# Tuning a helical minibinder against a LytTR-type domain

The target is an HTH LytTR-type domain-containing protein from an unclassified Lysinibacillus, and the starting design is a 91-residue minibinder. Nothing here is measured experimentally: all structures and binding effects are computational predictions.

Target sequence: MQVARMELGKVVVYMVDGDWFEIKETLQELENLLGEQFVRISKSAIVNIDSIKTVKASFNGTMELYLENGYEEVISRTYRKQFKERLGVK

Starting design: HMSEVEIILRKIRSYLEYFREVYKHADEEKKRLLKDAAEALRSASRFVRRVRREERGASEEERRRIRRELRRELDYLTIVFLIFRRRLKKQ

Structure prediction before any mutation:
Amino acid sequence: MQVARMELGKVVVYMVDGDWFEIKETLQELENLLGEQFVRISKSAIVNIDSIKTVKASFNGTMELYLENGYEEVISRTYRKQFKERLGVK
Amino acid sequence: HMSEVEIILRKIRSYLEYFREVYKHADEEKKRLLKDAAEALRSASRFVRRVRREERGASEEERRRIRRELRRELDYLTIVFLIFRRRLKKQ
């Protein structure tokens, strides 16, 4: 799994090979089930940290994550502290 | 009292030194990652140096905007460093 997104009221999981699945769990439930490499980056998305190719700063101070296979996600301002804490693996 | 610009430039230098040390013993896959990391840091350095030039003639309102931009850049640099450090450790 590279990313999970809230789309049209459902959580959709996108896989490394390009497959995708709708699931019944909420993003919060999914966040609790997933391993440490998965981090909540907004109210609408969870990403696999190990799939991130690069990061770019956006105009208003948001950050865009560019994933393998071309997925693009945005870290919301309120989730940056959590994101940085998860990246600071000790 | 060190300016925010100087703080950020010191962090960029420190991050580049970290990646330079890792590069000395890196395999080809890690060397490719390190080139991407270094380019991101060099691009940030060019941005911060440009902002430093703009600050010299800036009004108080412009200085407040510049400080906000610098804090965002520092946050960005921290995230870039942590992402690449994690990827290098996992290989």

The binder lays its third helix across a site formed by the target's strands, helices and loops. In the middle, binder Tyr76, Ile79 and Ile83 cover a largely nonpolar patch that includes target Ile52, Val55, Met63 and Phe83. Charged residues flank this patch, with binder Asp75 facing target Arg80 and Lys84 on one side, and binder Arg86 facing target Asp50 on the other.

Each step mutates the binder and compares the result with the baseline, the best design so far.

## Step 1: Asp75Pro

Binder Asp75, in the third helix, rests on target Met63 and forms salt bridges with Arg80 and Lys84. According to the prediction, the Asp75Pro variant binds worse than the baseline, so it is dropped.

The variant cannot be placed on the target with confidence. Proline removes the negative charge and lacks the backbone NH that a helix needs, and either defect could be responsible.

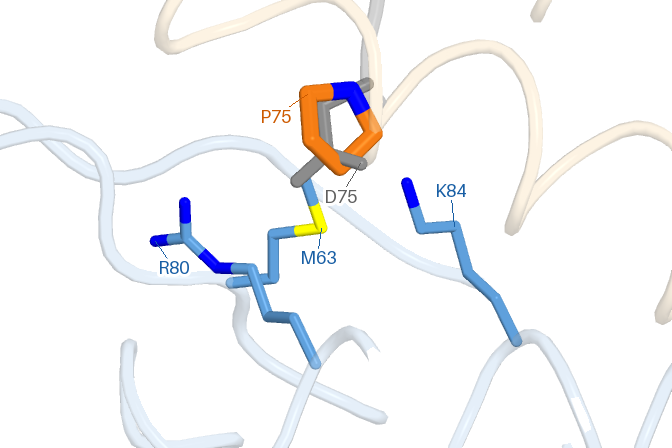
Asp75Pro laid onto the earlier design's pose, with the old side chain in gray, the new one in orange, and target Met63, Arg80 and Lys84 in blue. Dashes in these pictures mark polar contacts in a single prediction; the text goes by what most predictions agree on, which may be fewer bonds.

## Step 2: Ile83Tyr

Two turns along the helix, binder Ile83 sits against target Ile52 and Phe83. Think of Ile83Tyr as a predicted downgrade to binding; the baseline stays.

Again, no reliable binding pose emerges. A large ring with a polar tip probably does not fit this nonpolar space.

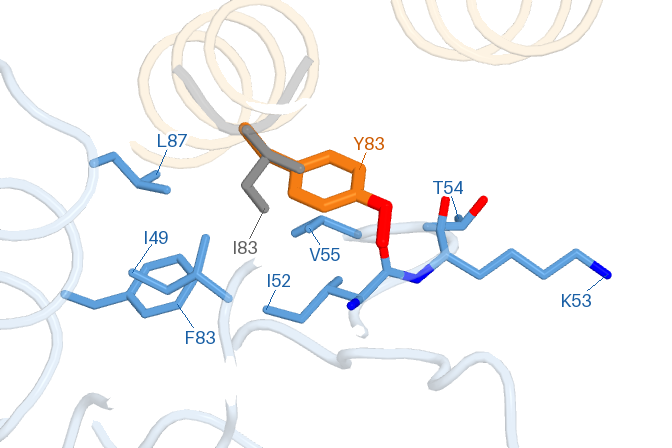
Ile83Tyr among target residues including Ile52, Val55, Phe83 and Leu87.

## Step 3: Tyr76Gln

Binder Tyr76 lies over target Val55, Lys56, Ala57 and Met63, and hydrogen-bonds to the Val55 backbone. The modeled complex suggests that Tyr76Gln leaves binding about the same, and tyrosine is retained.

Glutamine touches only target Ala57 and Met63. Apparently the ring and its hydrogen bond are less essential than they look.

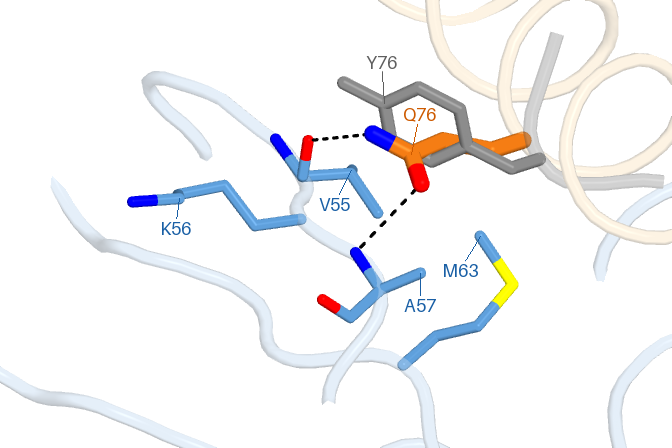
Tyr76Gln beside target Val55, Lys56, Ala57 and Met63.

## Step 4: Arg87Glu

Binder Arg87, near the end of the helix, hydrogen-bonds to the backbone of target Ile52 and Lys53. Computationally, the binder carrying Arg87Glu compares unfavorably with the baseline and is set aside.

Its position on the target is uncertain. Glutamate cannot donate hydrogen bonds to backbone carbonyls, and its charge may be repelled by nearby target Asp50 and Glu68.

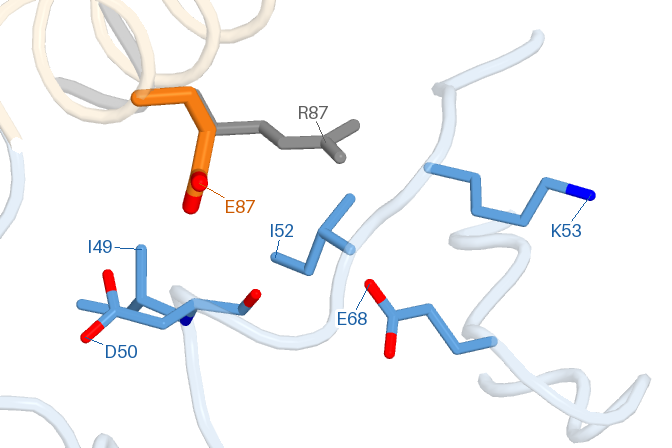
Arg87Glu laid onto the earlier design's pose, near target Asp50, Ile52, Lys53 and Glu68.

## Step 5: Ile83Val

Ile83Val trims one carbon from the binder side chain that meets target Ile52 and Phe83. The predicted outcome for binding is a gain, and this variant becomes the baseline.

Valine keeps both contacts and adds target Val55, while binder Arg87 now leans on target Lys53. A smaller residue may let the helix settle more snugly, which would also fit the result with bulky tyrosine.

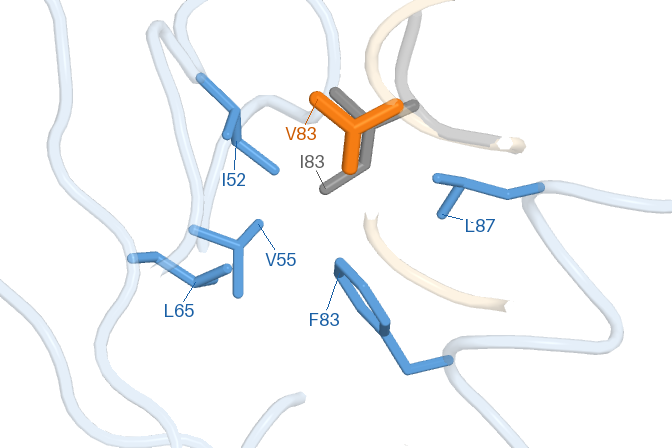
Ile83Val with target Ile52, Val55, Leu65, Phe83 and Leu87.

## Step 6: Arg86Trp/Lys90Arg

In the current baseline, binder Arg86 touches target Ile49 and forms a salt bridge with Asp50. Binder Lys90, a turn later, rests on the same Asp50 and hydrogen-bonds to its backbone. With Arg86Trp/Lys90Arg, predicted binding increases, and both mutations are carried forward.

Trp86 spreads over target Glu36, Gln37, Ile49, Leu87 and Lys90 and hydrogen-bonds to Asp50. Arg90 forms salt bridges with target Glu36 and Asp50, and binder Arg87 shifts from target Lys53 to Asp50. Broader packing and new charge pairing could both help, but this step cannot separate them.

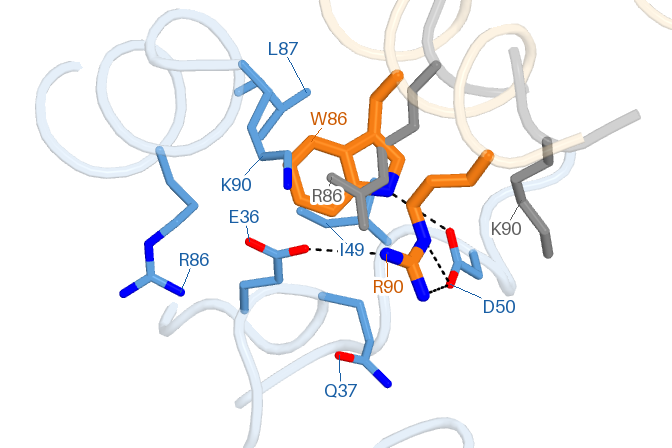
Arg86Trp/Lys90Arg with target residues including Glu36, Gln37, Ile49, Asp50 and Leu87.

## Step 7: Arg72Phe

At the opposite end of the interface, binder Arg72 touches only target Gly61. The prediction has the Arg72Phe variant binding better than the baseline, which it replaces.

The ring contacts target Ala57, Gly61, Thr62, Met63 and Arg80. It likely covers strand surface that arginine left exposed, and removing a positive charge near target Arg80 may help too.

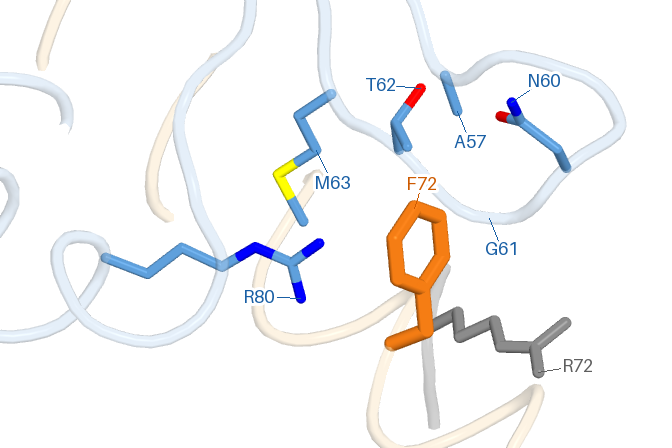
Arg72Phe with target residues including Ala57, Gly61, Thr62, Met63 and Arg80.

## Step 8: Leu82Gly

Binder Leu82 leans on Lys84 and Leu87 of a target helix. Leu82Gly is best read as neutral for predicted binding, and the baseline keeps leucine.

Glycine only grazes target Leu87 and Val89. Elsewhere, binder Thr78 and Phe81 reach target Val89 and binder Arg85 hydrogen-bonds to the target Gly88 backbone, while some contacts of binder Ile79, Phe84 and Arg87 disappear. These gains and losses may roughly cancel.

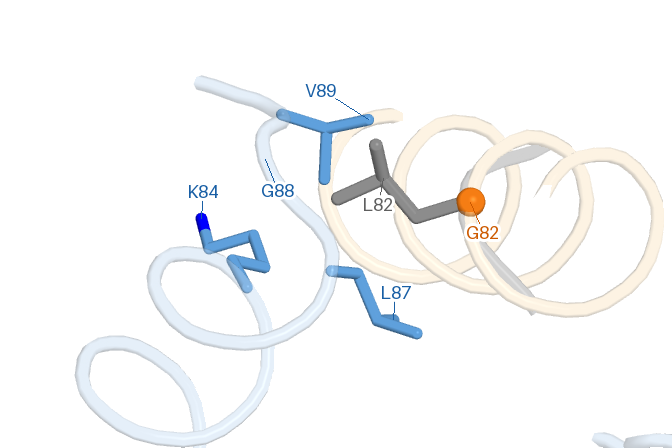
Leu82Gly beside target Lys84, Leu87, Gly88 and Val89.

## Step 9: Tyr76Val

Binder Tyr76 still covers target Val55, Lys56, Ala57 and Met63, with its hydrogen bond to the Val55 backbone. In the modeled complex, Tyr76Val loosens binding, so it is not adopted.

Valine touches the same residues without the hydrogen bond, but glutamine also lost that bond at no clear cost. A short, branched side chain may instead alter how the helix sits. Consistent with this, binder Thr78, Ile79 and Val83 lose contact with target Lys84, Arg80 and Val55, respectively, although binder Val80 gains contact with Val55.

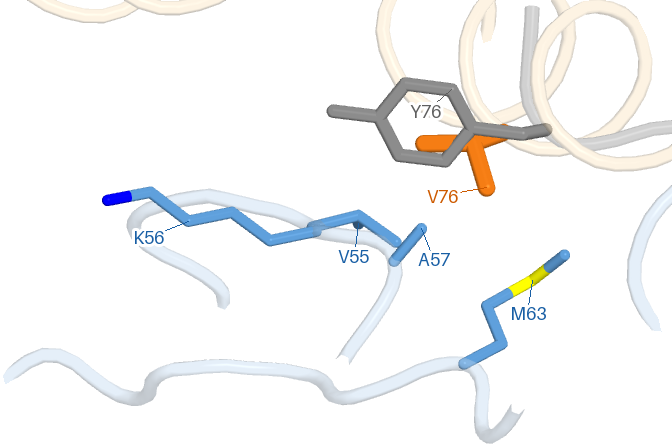
Tyr76Val beside target Val55, Lys56, Ala57 and Met63.

## Step 10: Thr78Ile

Binder Thr78 contacts only target Lys84. The binder carrying Thr78Ile is computed to bind comparably to the baseline, which stays in place.

Isoleucine makes the same contact, so its extra nonpolar surface seems to find nothing more to cover.

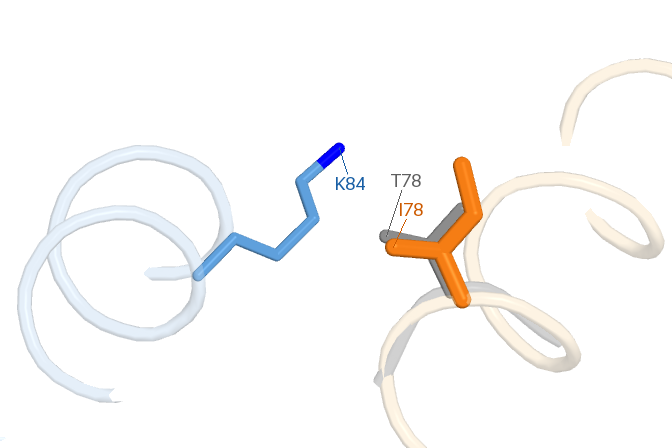
Thr78Ile next to target Lys84.

## Step 11: Val83Leu

Binder Val83 now nestles among target Ile52, Val55, Phe83 and Leu87. Against the baseline, the predicted binding outcome for Val83Leu is a loss, and valine remains.

Leucine keeps only target Ile52, and binder Ile79 and Phe84 lose their contacts with target Arg80 and Thr54. With valine ahead of isoleucine, leucine and tyrosine, the likely lesson is that extra bulk here holds the helix away from the target.

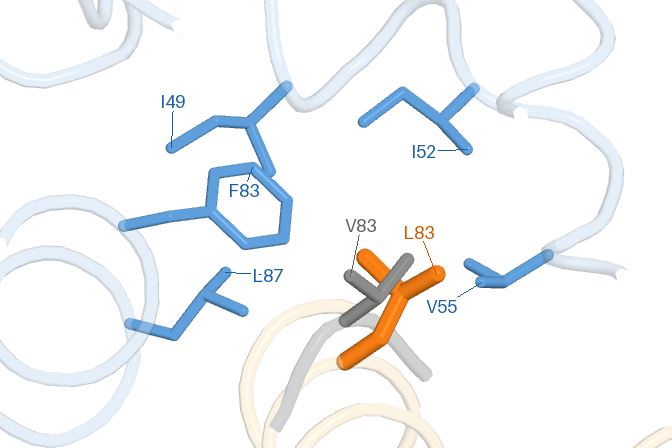
Val83Leu among target Ile49, Ile52, Val55, Phe83 and Leu87.

## Step 12: Arg90Phe

Binder Arg90 forms salt bridges with target Glu36 and Asp50. Arg90Phe registers essentially no change in predicted binding, and arginine is kept.

Phenylalanine merely brushes target Asp50, while a salt bridge appears between binder Asp36 and target Lys53. Either that compensates or the Arg90 bridges contribute little. The latter would point to Trp86 as the main contributor in step 6, though it is never tested alone.

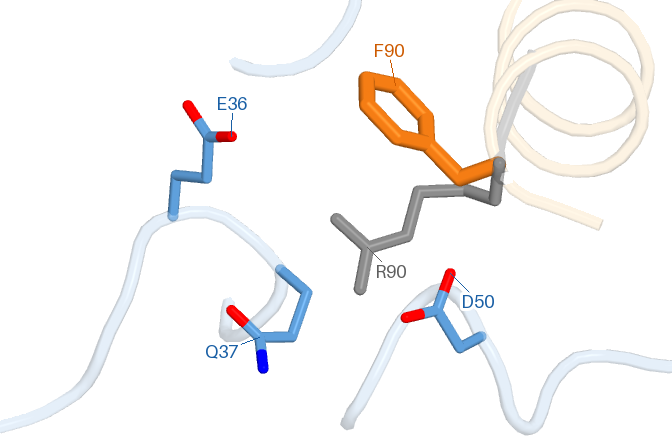
Arg90Phe near target Glu36, Gln37 and Asp50.

## Step 13: Phe84Asp

Binder Phe84 rests against Thr54 on a target strand. The Phe84Asp variant is predicted to bind worse than the baseline and is discarded.

Aspartate makes no lasting contact with the target, and binder Arg87 moves from target Asp50 to the Lys53 backbone. Lost packing is a plausible cause, as is aspartate's low helix propensity.

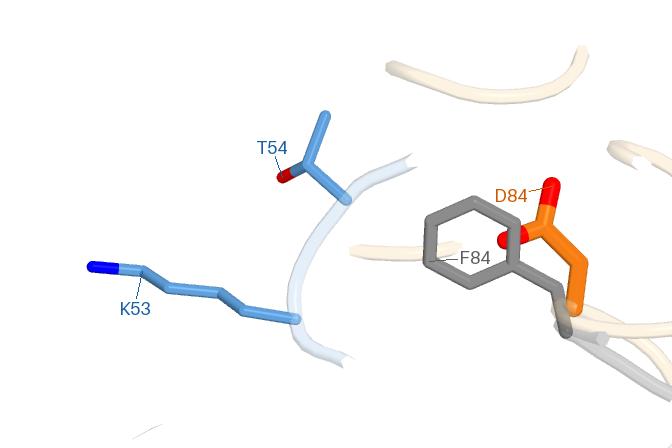
Phe84Asp near target Lys53 and Thr54.

## Step 14: Arg87Ile

Binder Arg87 now hydrogen-bonds to the backbone of target Asp50 and Ile52 and forms a salt bridge with Glu68. Count Arg87Ile as a downgrade to predicted binding; arginine stays.

Isoleucine only rests on target Ile52, and binder Arg90 loses its bridge to target Glu36. Since both an acidic and a nonpolar replacement fall short, this site probably calls for a long, positive hydrogen-bond donor.

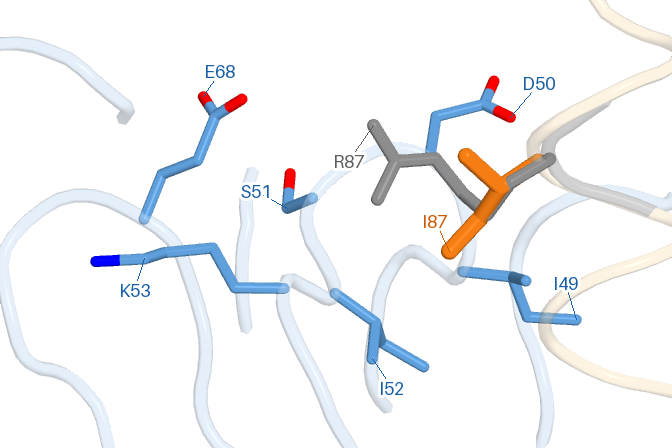
Arg87Ile with target residues including Asp50, Ile52, Lys53 and Glu68.

## Step 15: Asp75Glu

In the current baseline, binder Asp75 touches target Met63 and pairs with Lys84, but no longer with Arg80. Modeling suggests that Asp75Glu tightens binding, making this variant the new baseline.

Glutamate forms salt bridges with both target Arg80 and Lys84, and packs against them and Met63. Binder Phe72 and Ile79 give up their contacts with target Arg80. The extra methylene probably provides the reach to engage both charges, and glutamate also suits a helix better than aspartate or proline.

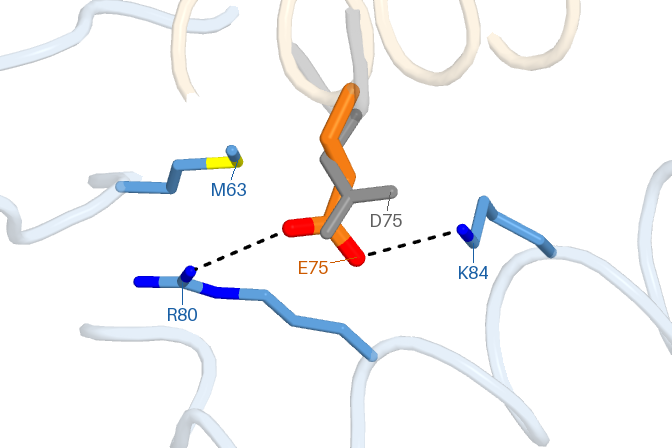
Asp75Glu with target Met63, Arg80 and Lys84.

## Step 16: Ser3Gly

Binder Ser3 lies in a loop at the N-terminus and has no persistent contact with the target. Computationally, the Ser3Gly variant binds much like the baseline, so serine is retained.

Glycine does not engage the target either, which likely explains the indifference.

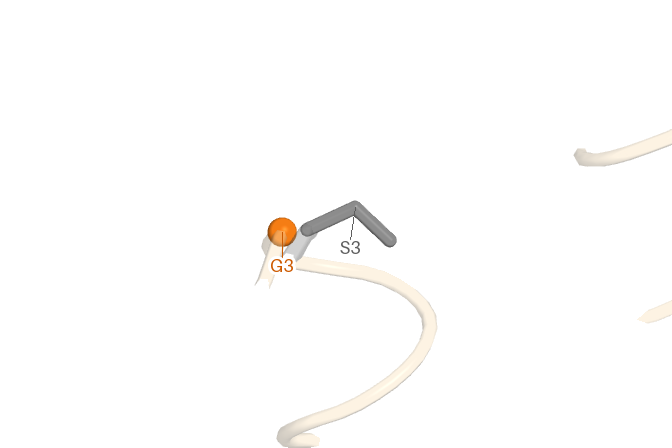
Ser3Gly, with no target residue close enough to be drawn.

## The resulting design

The best design is the one from step 15, carrying Arg72Phe/Asp75Glu/Ile83Val/Arg86Trp/Lys90Arg. It is predicted to bind far better than the starting design, with a confidently modeled interface.

Final sequence: HMSEVEIILRKIRSYLEYFREVYKHADEEKKRLLKDAAEALRSASRFVRRVRREERGASEEERRRIRRELRFELEYLTIVFLVFRWRLKRQ

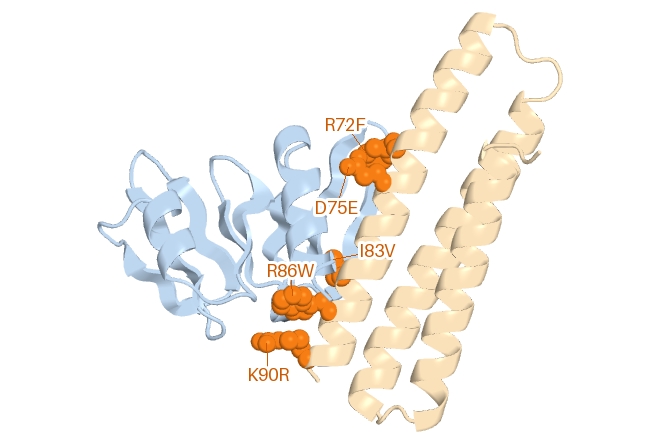
The whole final complex, with the target in pale blue, the binder in pale orange and the side chains that differ from the start as orange spheres.

## What this target wants from a binder

The predictions favor a helix with a compact nonpolar center and aromatic side chains around it. Small valine suits binder position 83, against target Ile52, Val55 and Phe83, alongside the unvaried Ile79. Phenylalanine at binder position 72 covers the strand surface around target Met63, and another at 84 covers target Thr54. Tryptophan at binder position 86 spans target Ile49 and Leu87, although its predicted benefit is seen only together with Arg90.

The favored charges on the binder are glutamate at 75, reaching target Arg80 and Lys84, and arginine at 87, meeting the target backbone and Glu68. Binder position 76 accepts tyrosine or glutamine, and positions 78, 82 and 90 tolerate the replacements tried.

The predictions disfavor proline at binder position 75, valine at 76, larger side chains than valine at 83, aspartate at 84, and glutamate or isoleucine at 87.